A lysine flanked by leucines and isoleucines marked this site on a glutamine amidotransferase domain-containing protein from Actinomycetaceae. The helix carrying it, together with a helix near the target's N-terminus, formed much of the surface facing a 73-residue minibinder. All structures and binding effects described here were computed, and none was measured.

Target sequence: MITTRTEPAILTSEVEMLRKLSGLDSNQLVWHRLEQSPLPPLNLDEWAGVILCGSPFDSLSPIEKKSHVQLRVEAELQDLMDQLVAKDFPFLGICYGVGTLLGHQGGKISEKYGESISAPVIELTQEGREDPITRGIPNTFRAYVGHKEACEQLPESATLLARGEACPIQLFKVKQNMYGTQFHPELDWLALKLRIIGYAASGYYQPDDQQRIIDQCIDVDVAPAHKIISNFVDMYAR

Starting binder: MRRVKIKVKNWRERYLKVKRLAERIRREGLEDEVFLVEFNFKGGILTLIFTYDELLEFVRYFERYEEEGYADN

Here is the predicted structure of the unmutated complex.
């Protein structure tokens, strides 16, 4: 798994939630902090798949506002996408990973369908109901979201697997083995609260909306969304 | 439900104050109560509800970060 977050409690909860939901230990789910160091050369024959986690980076920021770290991370992720897409290599992009994969494939990424921190209803498409990534997930479920950027228009290489009302593209695949999810399959309520605290001034929600966000997100069953992680691992790492 | 106020400037201060809160809850025998925790940030106030177990896990995430050398080199 590849991470770019730097807030300590958020980063640690992200890693531990992915290990818990995958059922993989640290030797099986190898962790790389891409904001700290370049990705080592990958021999894809040695790996079952790649998970790219969400990020505090805004890909649509003007280039002059992007740090040297962000510019390097973006360049390395483009090179990674070149390699993975060429082989239809198993990939799961979470939130930020949506823009990484779909931007590479010619999709339109914009702020038009951004979502404040919330727990919307997600609906599977016909294709989504038939895909193994959604095994055991009901046709409608709720999931945590929080993103400034989203895909506005899918590229021709992508198949829509789930939609939402405020953000039409919630789950998709490119080719057969490369998935992206705009909703967060790796969050429980405590993990979401950590993000609400850690990103209070980062534009993921308006301060005046705090109580409405809490009321919408508390007591929501997000266990269906967690199955994206376990299904991805069952498909490719077993 | 009990109200607790935490003024924070950074994540280390947040960690230490949440840790002290968890220690006080245990010392006072309040582990079965629910806590309304008010975080004072520059630019606003954020209020969230926590159980004792959630506060412990919050603390554990920071401690794991420090112990495993997740911090920047």

In the starting model, the binder's second and third strands lay against target Ile197 and its neighbors. Its second helix reached from that lysine, Lys193, across to target Pro8, Thr12 and Glu16. Each trial made one or two swaps in the binder and was compared with the current lead, the best design up to that point.

Trial 1 was Tyr65→Lys, in the second helix, where the tyrosine had rested on target Pro8. The swap was predicted to destabilize the complex severely. No reliable pose emerged, so the new contacts could not be read. One possibility was that a positive charge sat poorly near target Arg33.

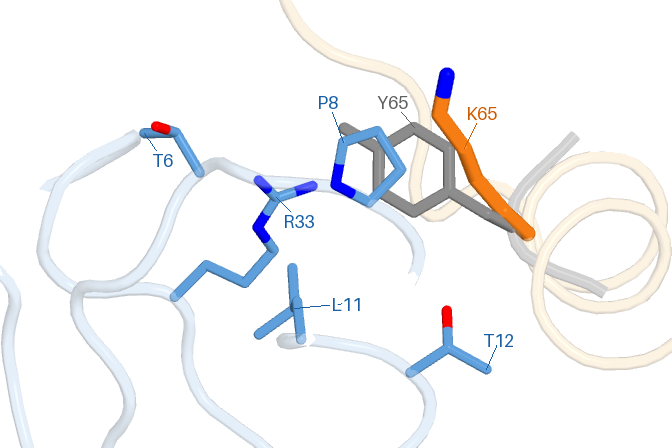
Tyr65→Lys, with the old side chain in gray, the new one in orange, and target Thr6, Pro8, Leu11, Thr12 and Arg33 in blue. In every panel, a dashed line is a polar contact in that particular model; only those that persist from model to model count as bonds in the text.

Trial 2 made Glu54→Met in the same helix. The glutamate had touched target Leu190 and formed a salt bridge with Lys193. By the score, the variant was far inferior. It too could not be placed with confidence, but methionine has no charge to offer a lysine, and losing the salt bridge was the likely cost.

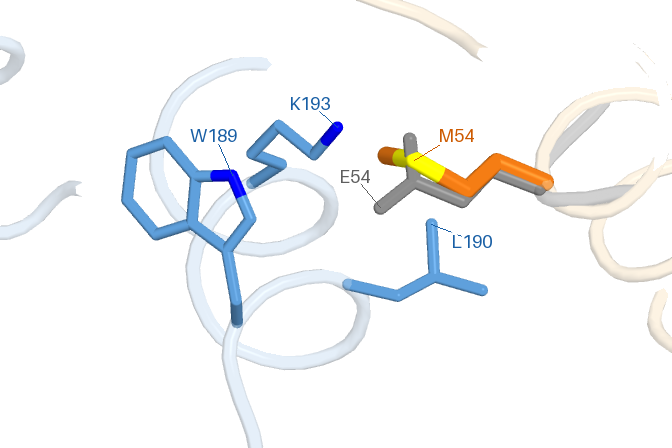
Glu54→Met, laid onto the earlier design's pose, beside target Trp189, Leu190 and Lys193.

Trial 3 put Ile49→Pro into the third strand, at a residue whose backbone hydrogen-bonded to target Lys193. This was predicted to stabilize the complex greatly, and the variant became the current lead. Proline kept the bond and added packing against target Ile214, while binder Phe41 reached target Pro207 and binder Phe58 reached target Ala9. The ring may have held the backbone in a shape suited to binding while covering more nonpolar surface.

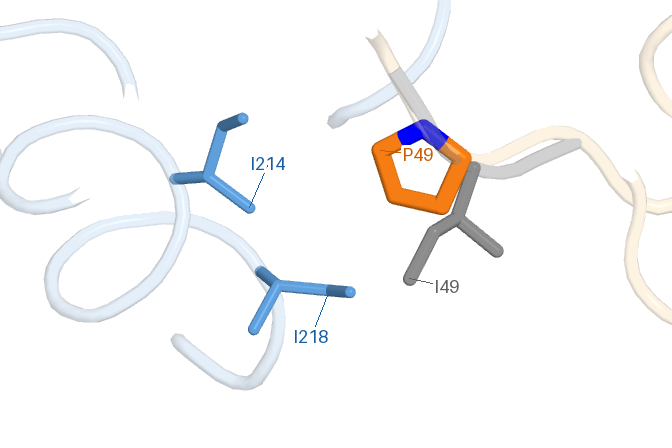
Ile49→Pro with target Ile214 and Ile218.

Trial 4 combined Phe39→Leu/Glu54→Gly. Phe39, in the second strand, had leaned on target Ile197, and Glu54 had paired with Lys193. The result was far inferior to the current lead by the score. Leucine still met Ile197, but glycine only grazed target Leu190, and the salt bridge from binder Arg14 to target Glu7 also disappeared. Suspicion fell on the glycine, though this pair could not separate the swaps.

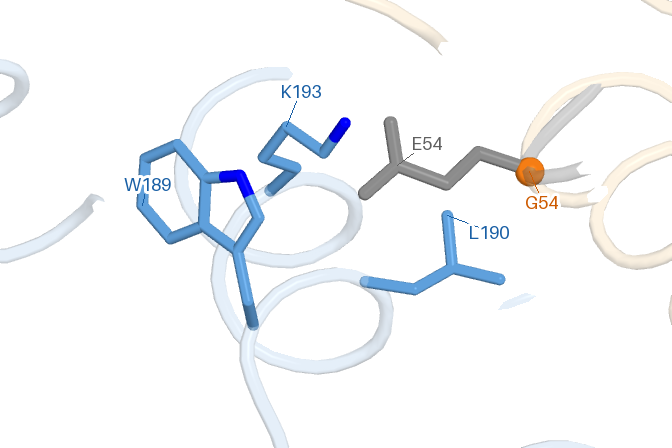
Glu54→Gly with target Trp189, Leu190 and Lys193.

Trial 5 tried Tyr70→Trp in the binder's C-terminal loop, where the current lead's tyrosine just brushed target Gln36. Predicted stability was essentially unchanged, and the swap was not kept. Tryptophan lay against target Thr12 and Trp31 and made a backbone hydrogen bond to Arg33. Target Glu16 gained a salt bridge with binder Arg60 but lost packing from binder Arg64. The contacts did not explain why these additions brought no benefit.

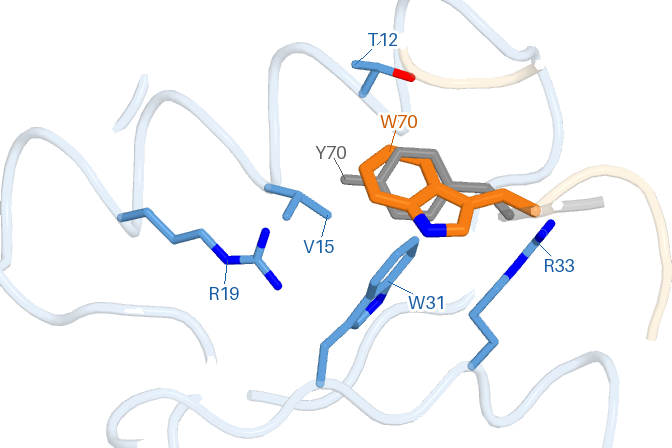
Tyr70→Trp among target Thr12, Val15, Arg19, Trp31 and Arg33.

Trial 6 made Glu54→Gly alone, again replacing the partner of target Lys193. The prediction was a strongly destabilized complex. Glycine scarcely reached target Leu190, and new packing by binder Trp11 came with the loss of several other contacts. This swap was therefore enough to produce a drop like that in trial 4, probably through the missing charge pair and perhaps also through glycine's tendency to loosen a helix.

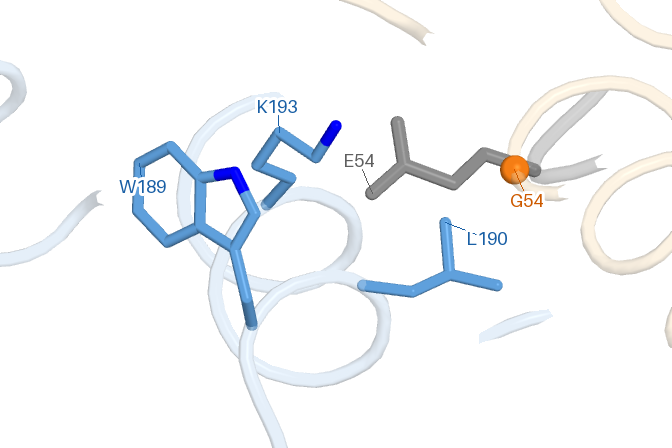
Glu54→Gly facing target Trp189, Leu190 and Lys193.

Trial 7 paired Leu46→Ala/Phe62→Tyr. The leucine, in the third strand, had contacted target Ile196, Ile197 and Gln210, and the phenylalanine, in the second helix, had covered Pro8 and Ala9. Superior by the score, this variant took over as the current lead. Alanine still touched both isoleucines, while tyrosine kept the ring's contacts and added packing and a hydrogen bond to target Glu7. Either the new hydroxyl or reduced bulk on the strand could have helped, but neither swap was tested alone.

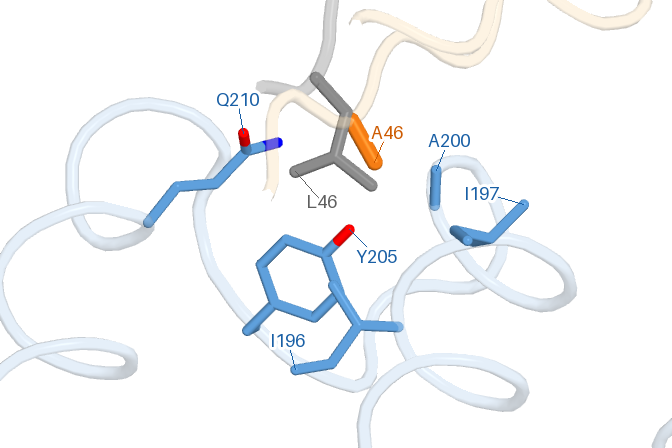
Leu46→Ala with target Ile196, Ile197, Ala200, Tyr205 and Gln210.

Trial 8 introduced Glu54→Trp/Asn73→Leu, replacing the glutamate bridged to target Lys193 and a terminal residue with no lasting target contact. The pair was predicted to destabilize the complex by a wide margin. Tryptophan spread over target Trp189, Leu190 and Lys193, while binder Leu73 found no steady partner. Added nonpolar contact apparently could not stand in for the charge at position 54.

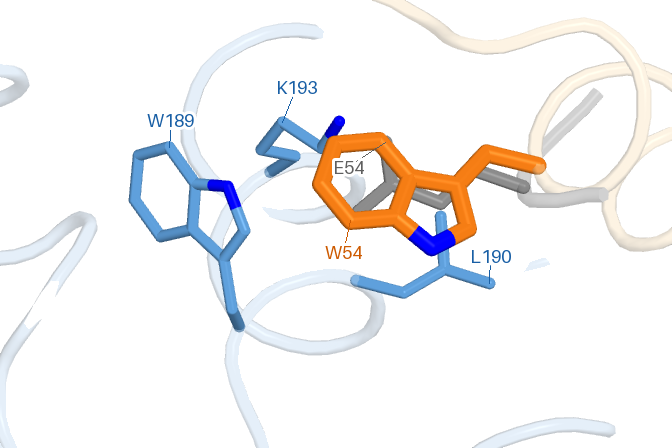
Glu54→Trp beside target Trp189, Leu190 and Lys193.

Trial 9 was Phe50→Gln/Tyr61→Gln. From the third strand, Phe50 had packed against target Leu190, Lys193 and Ile197. From the second helix, Tyr61 had spanned target Ala9, Thr12, Ser13, Glu16, Leu190 and Leu194. The score placed the variant as far inferior. Gln50 hardly met the target, and Gln61 kept only Ala9 and Thr12, including the backbone hydrogen bond to the latter. Flexible polar side chains seemed poor substitutes for rings on this largely nonpolar patch, though each swap's share was unknown.

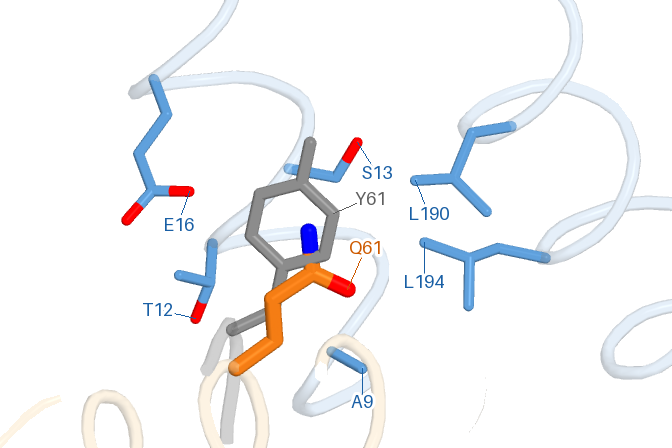
Tyr61→Gln with target Ala9, Thr12, Ser13, Glu16, Leu190 and Leu194.

Trial 10 brought Trp11→Arg/Glu54→Gln. The tryptophan, in the first helix, had sat on target Pro8, and the glutamate had held its salt bridge to Lys193. Together the swaps were predicted to destabilize the complex. Arginine touched target Glu7 and Pro8, while glutamine touched Leu190 and hydrogen-bonded to Lys193. A neutral hydrogen bond may have only partly replaced the salt bridge, but the arginine could also have contributed, and binder Tyr62 lost its bond to Glu7.

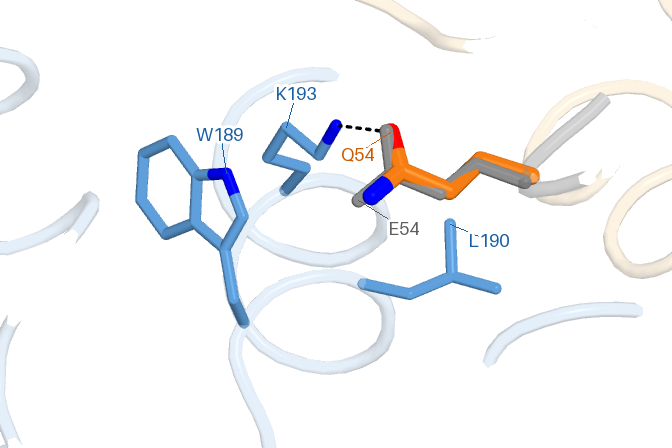
Glu54→Gln with target Trp189, Leu190 and Lys193.

Trial 11 changed two strand neighbors, Pro49→Asp/Phe50→Ser. Between them, they had covered target Leu190, Lys193, Ile197 and Ile214. A large destabilization was predicted. Aspartate preserved the backbone bond to Lys193 but gave up Ile214, and serine made only glancing contact with the lysine. Small polar groups probably left the nonpolar surface here uncovered.

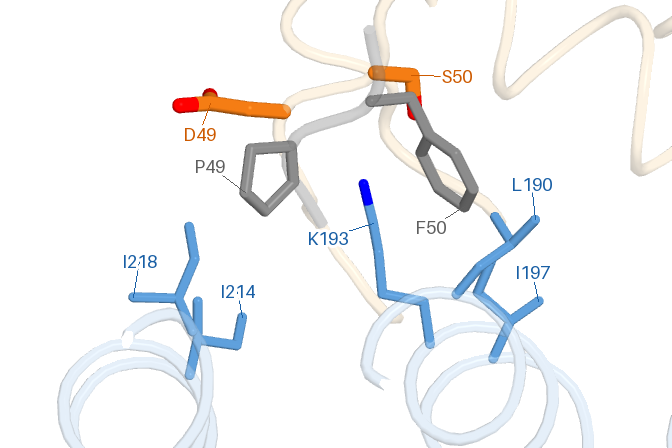
Pro49→Asp/Phe50→Ser with target Leu190, Lys193, Ile197, Ile214 and Ile218.

Trial 12 made the single swap Phe50→Val, at the ring that lay across target Leu190, Lys193 and Ile197. It came out inferior by the score. Valine retained just a faint touch on Lys193, and binder Tyr61 also lost contact with Leu190. Being hydrophobic was apparently not enough, and the position seemed to need phenylalanine's reach.

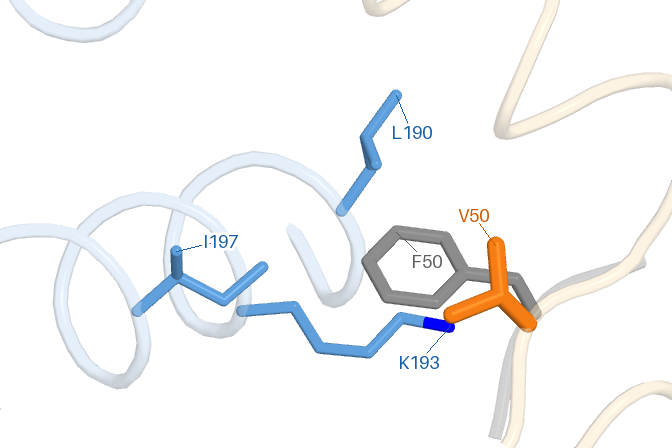
Phe50→Val with target Leu190, Lys193 and Ile197.

Trial 13 placed Asn73→Tyr at the binder's C-terminus, which had no consistent contact with the target. The score was about level, so the current lead stayed. The new residue formed a backbone hydrogen bond to target Gln36, which was perhaps worth little at a mobile chain end.

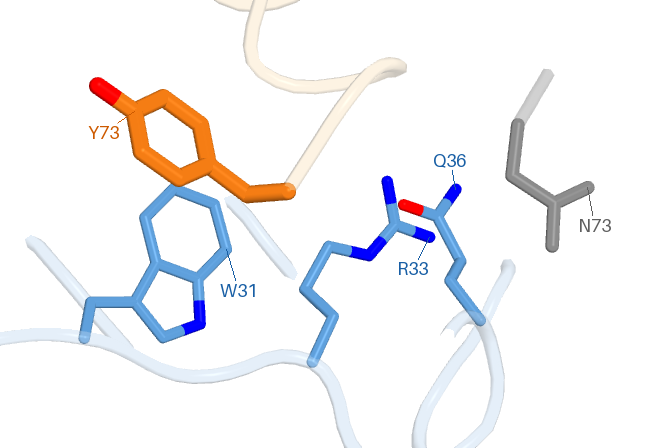
Asn73→Tyr, with the old binder laid onto the new pose, near target Trp31, Arg33 and Gln36.

Trial 14 joined Arg14→Leu/Tyr65→Ala. The arginine, in the first helix, had formed a salt bridge with target Glu7 and touched Ile197. The tyrosine had rested on target Pro8 and, in the current lead, hydrogen-bonded to Arg33. The swaps were predicted to stabilize the complex, and both were carried forward. Leucine only skimmed Ile197, alanine kept Pro8, and binder Tyr62 let go of Glu7, but binder Trp11 gained packing on target Glu7, Ala9 and Ile10. A closer fit of that tryptophan might have offset the lost polar contacts, although similar gains had appeared in inferior variants, so the contacts left the result unexplained. The tolerance of alanine did suggest that trial 1 had suffered more from adding lysine than from removing the ring.

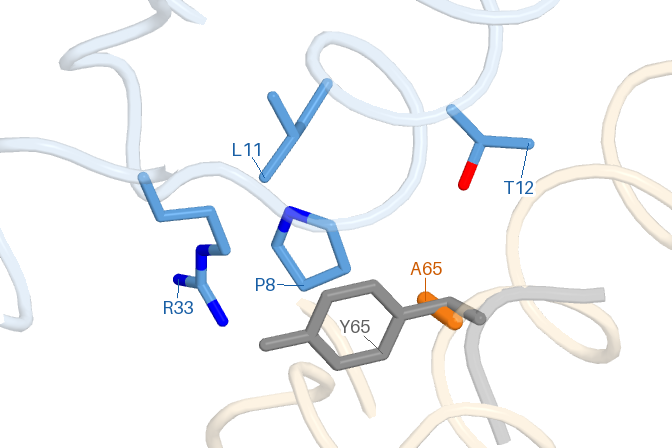
Tyr65→Ala with target Pro8, Leu11, Thr12 and Arg33.

Trial 15 tested Ala46→Phe/Tyr61→His. The alanine had touched target Ile196 and Ile197, and the tyrosine had linked the target's N-terminal helix with Leu190 and Leu194. This variant was inferior by the score and was set aside. Phenylalanine kept Ile196 and traded Ile197 for target Tyr205, Gln210, Ile213 and Ile214. Histidine stayed on the N-terminal helix and hydrogen-bonded to target Glu16, but lost both leucines. The shorter reach at position 61, the bulk at position 46, or both could have been responsible.

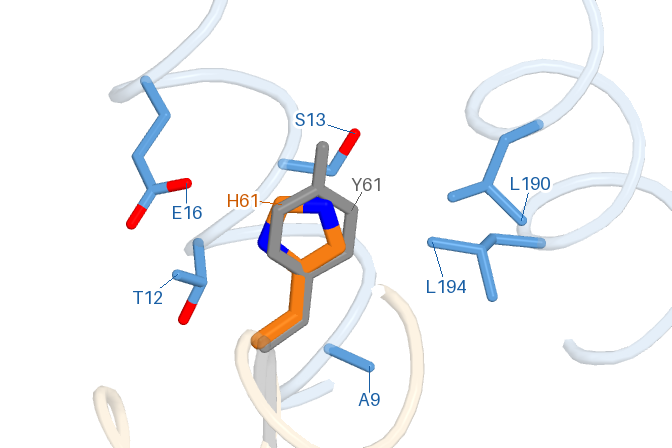
Tyr61→His with target Ala9, Thr12, Ser13, Glu16, Leu190 and Leu194.

The best design in the series was that of trial 14, carrying Arg14→Leu/Leu46→Ala/Ile49→Pro/Phe62→Tyr/Tyr65→Ala. It was far superior to the start by the score, and its interface was predicted with confidence.

Final binder: MRRVKIKVKNWRELYLKVKRLAERIRREGLEDEVFLVEFNFKGGIATLPFTYDELLEFVRYYERAEEEGYADN

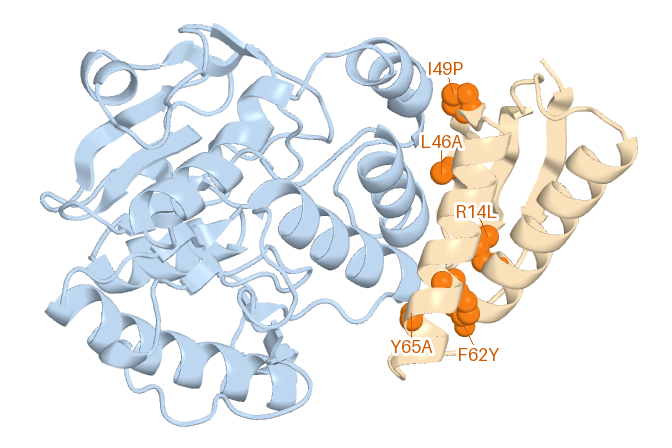
The whole final complex, with the target in pale blue, the binder in pale orange, and side chains that differ from the start as orange spheres.

Against this target, the predictions favored a binder with glutamate at position 54 to pair with target Lys193, and large aromatic side chains nearby. Phe50 covered target Leu190 and Ile197, while Tyr61 spanned two target helices. On the third strand they favored proline at 49 against target Ile214, the only gain traced to a single swap. Alanine at 46 with tyrosine at 62, and leucine at 14 with alanine at 65, were favored as pairs, whereas larger rings at 70 and 73 added no clear benefit. The predictions argued against removing the negative charge at 54, shrinking the side chain at 50 and placing lysine at 65. With less certainty, since those swaps came in pairs, they also disfavored polar residues at 50 and smaller polar replacements for Tyr61.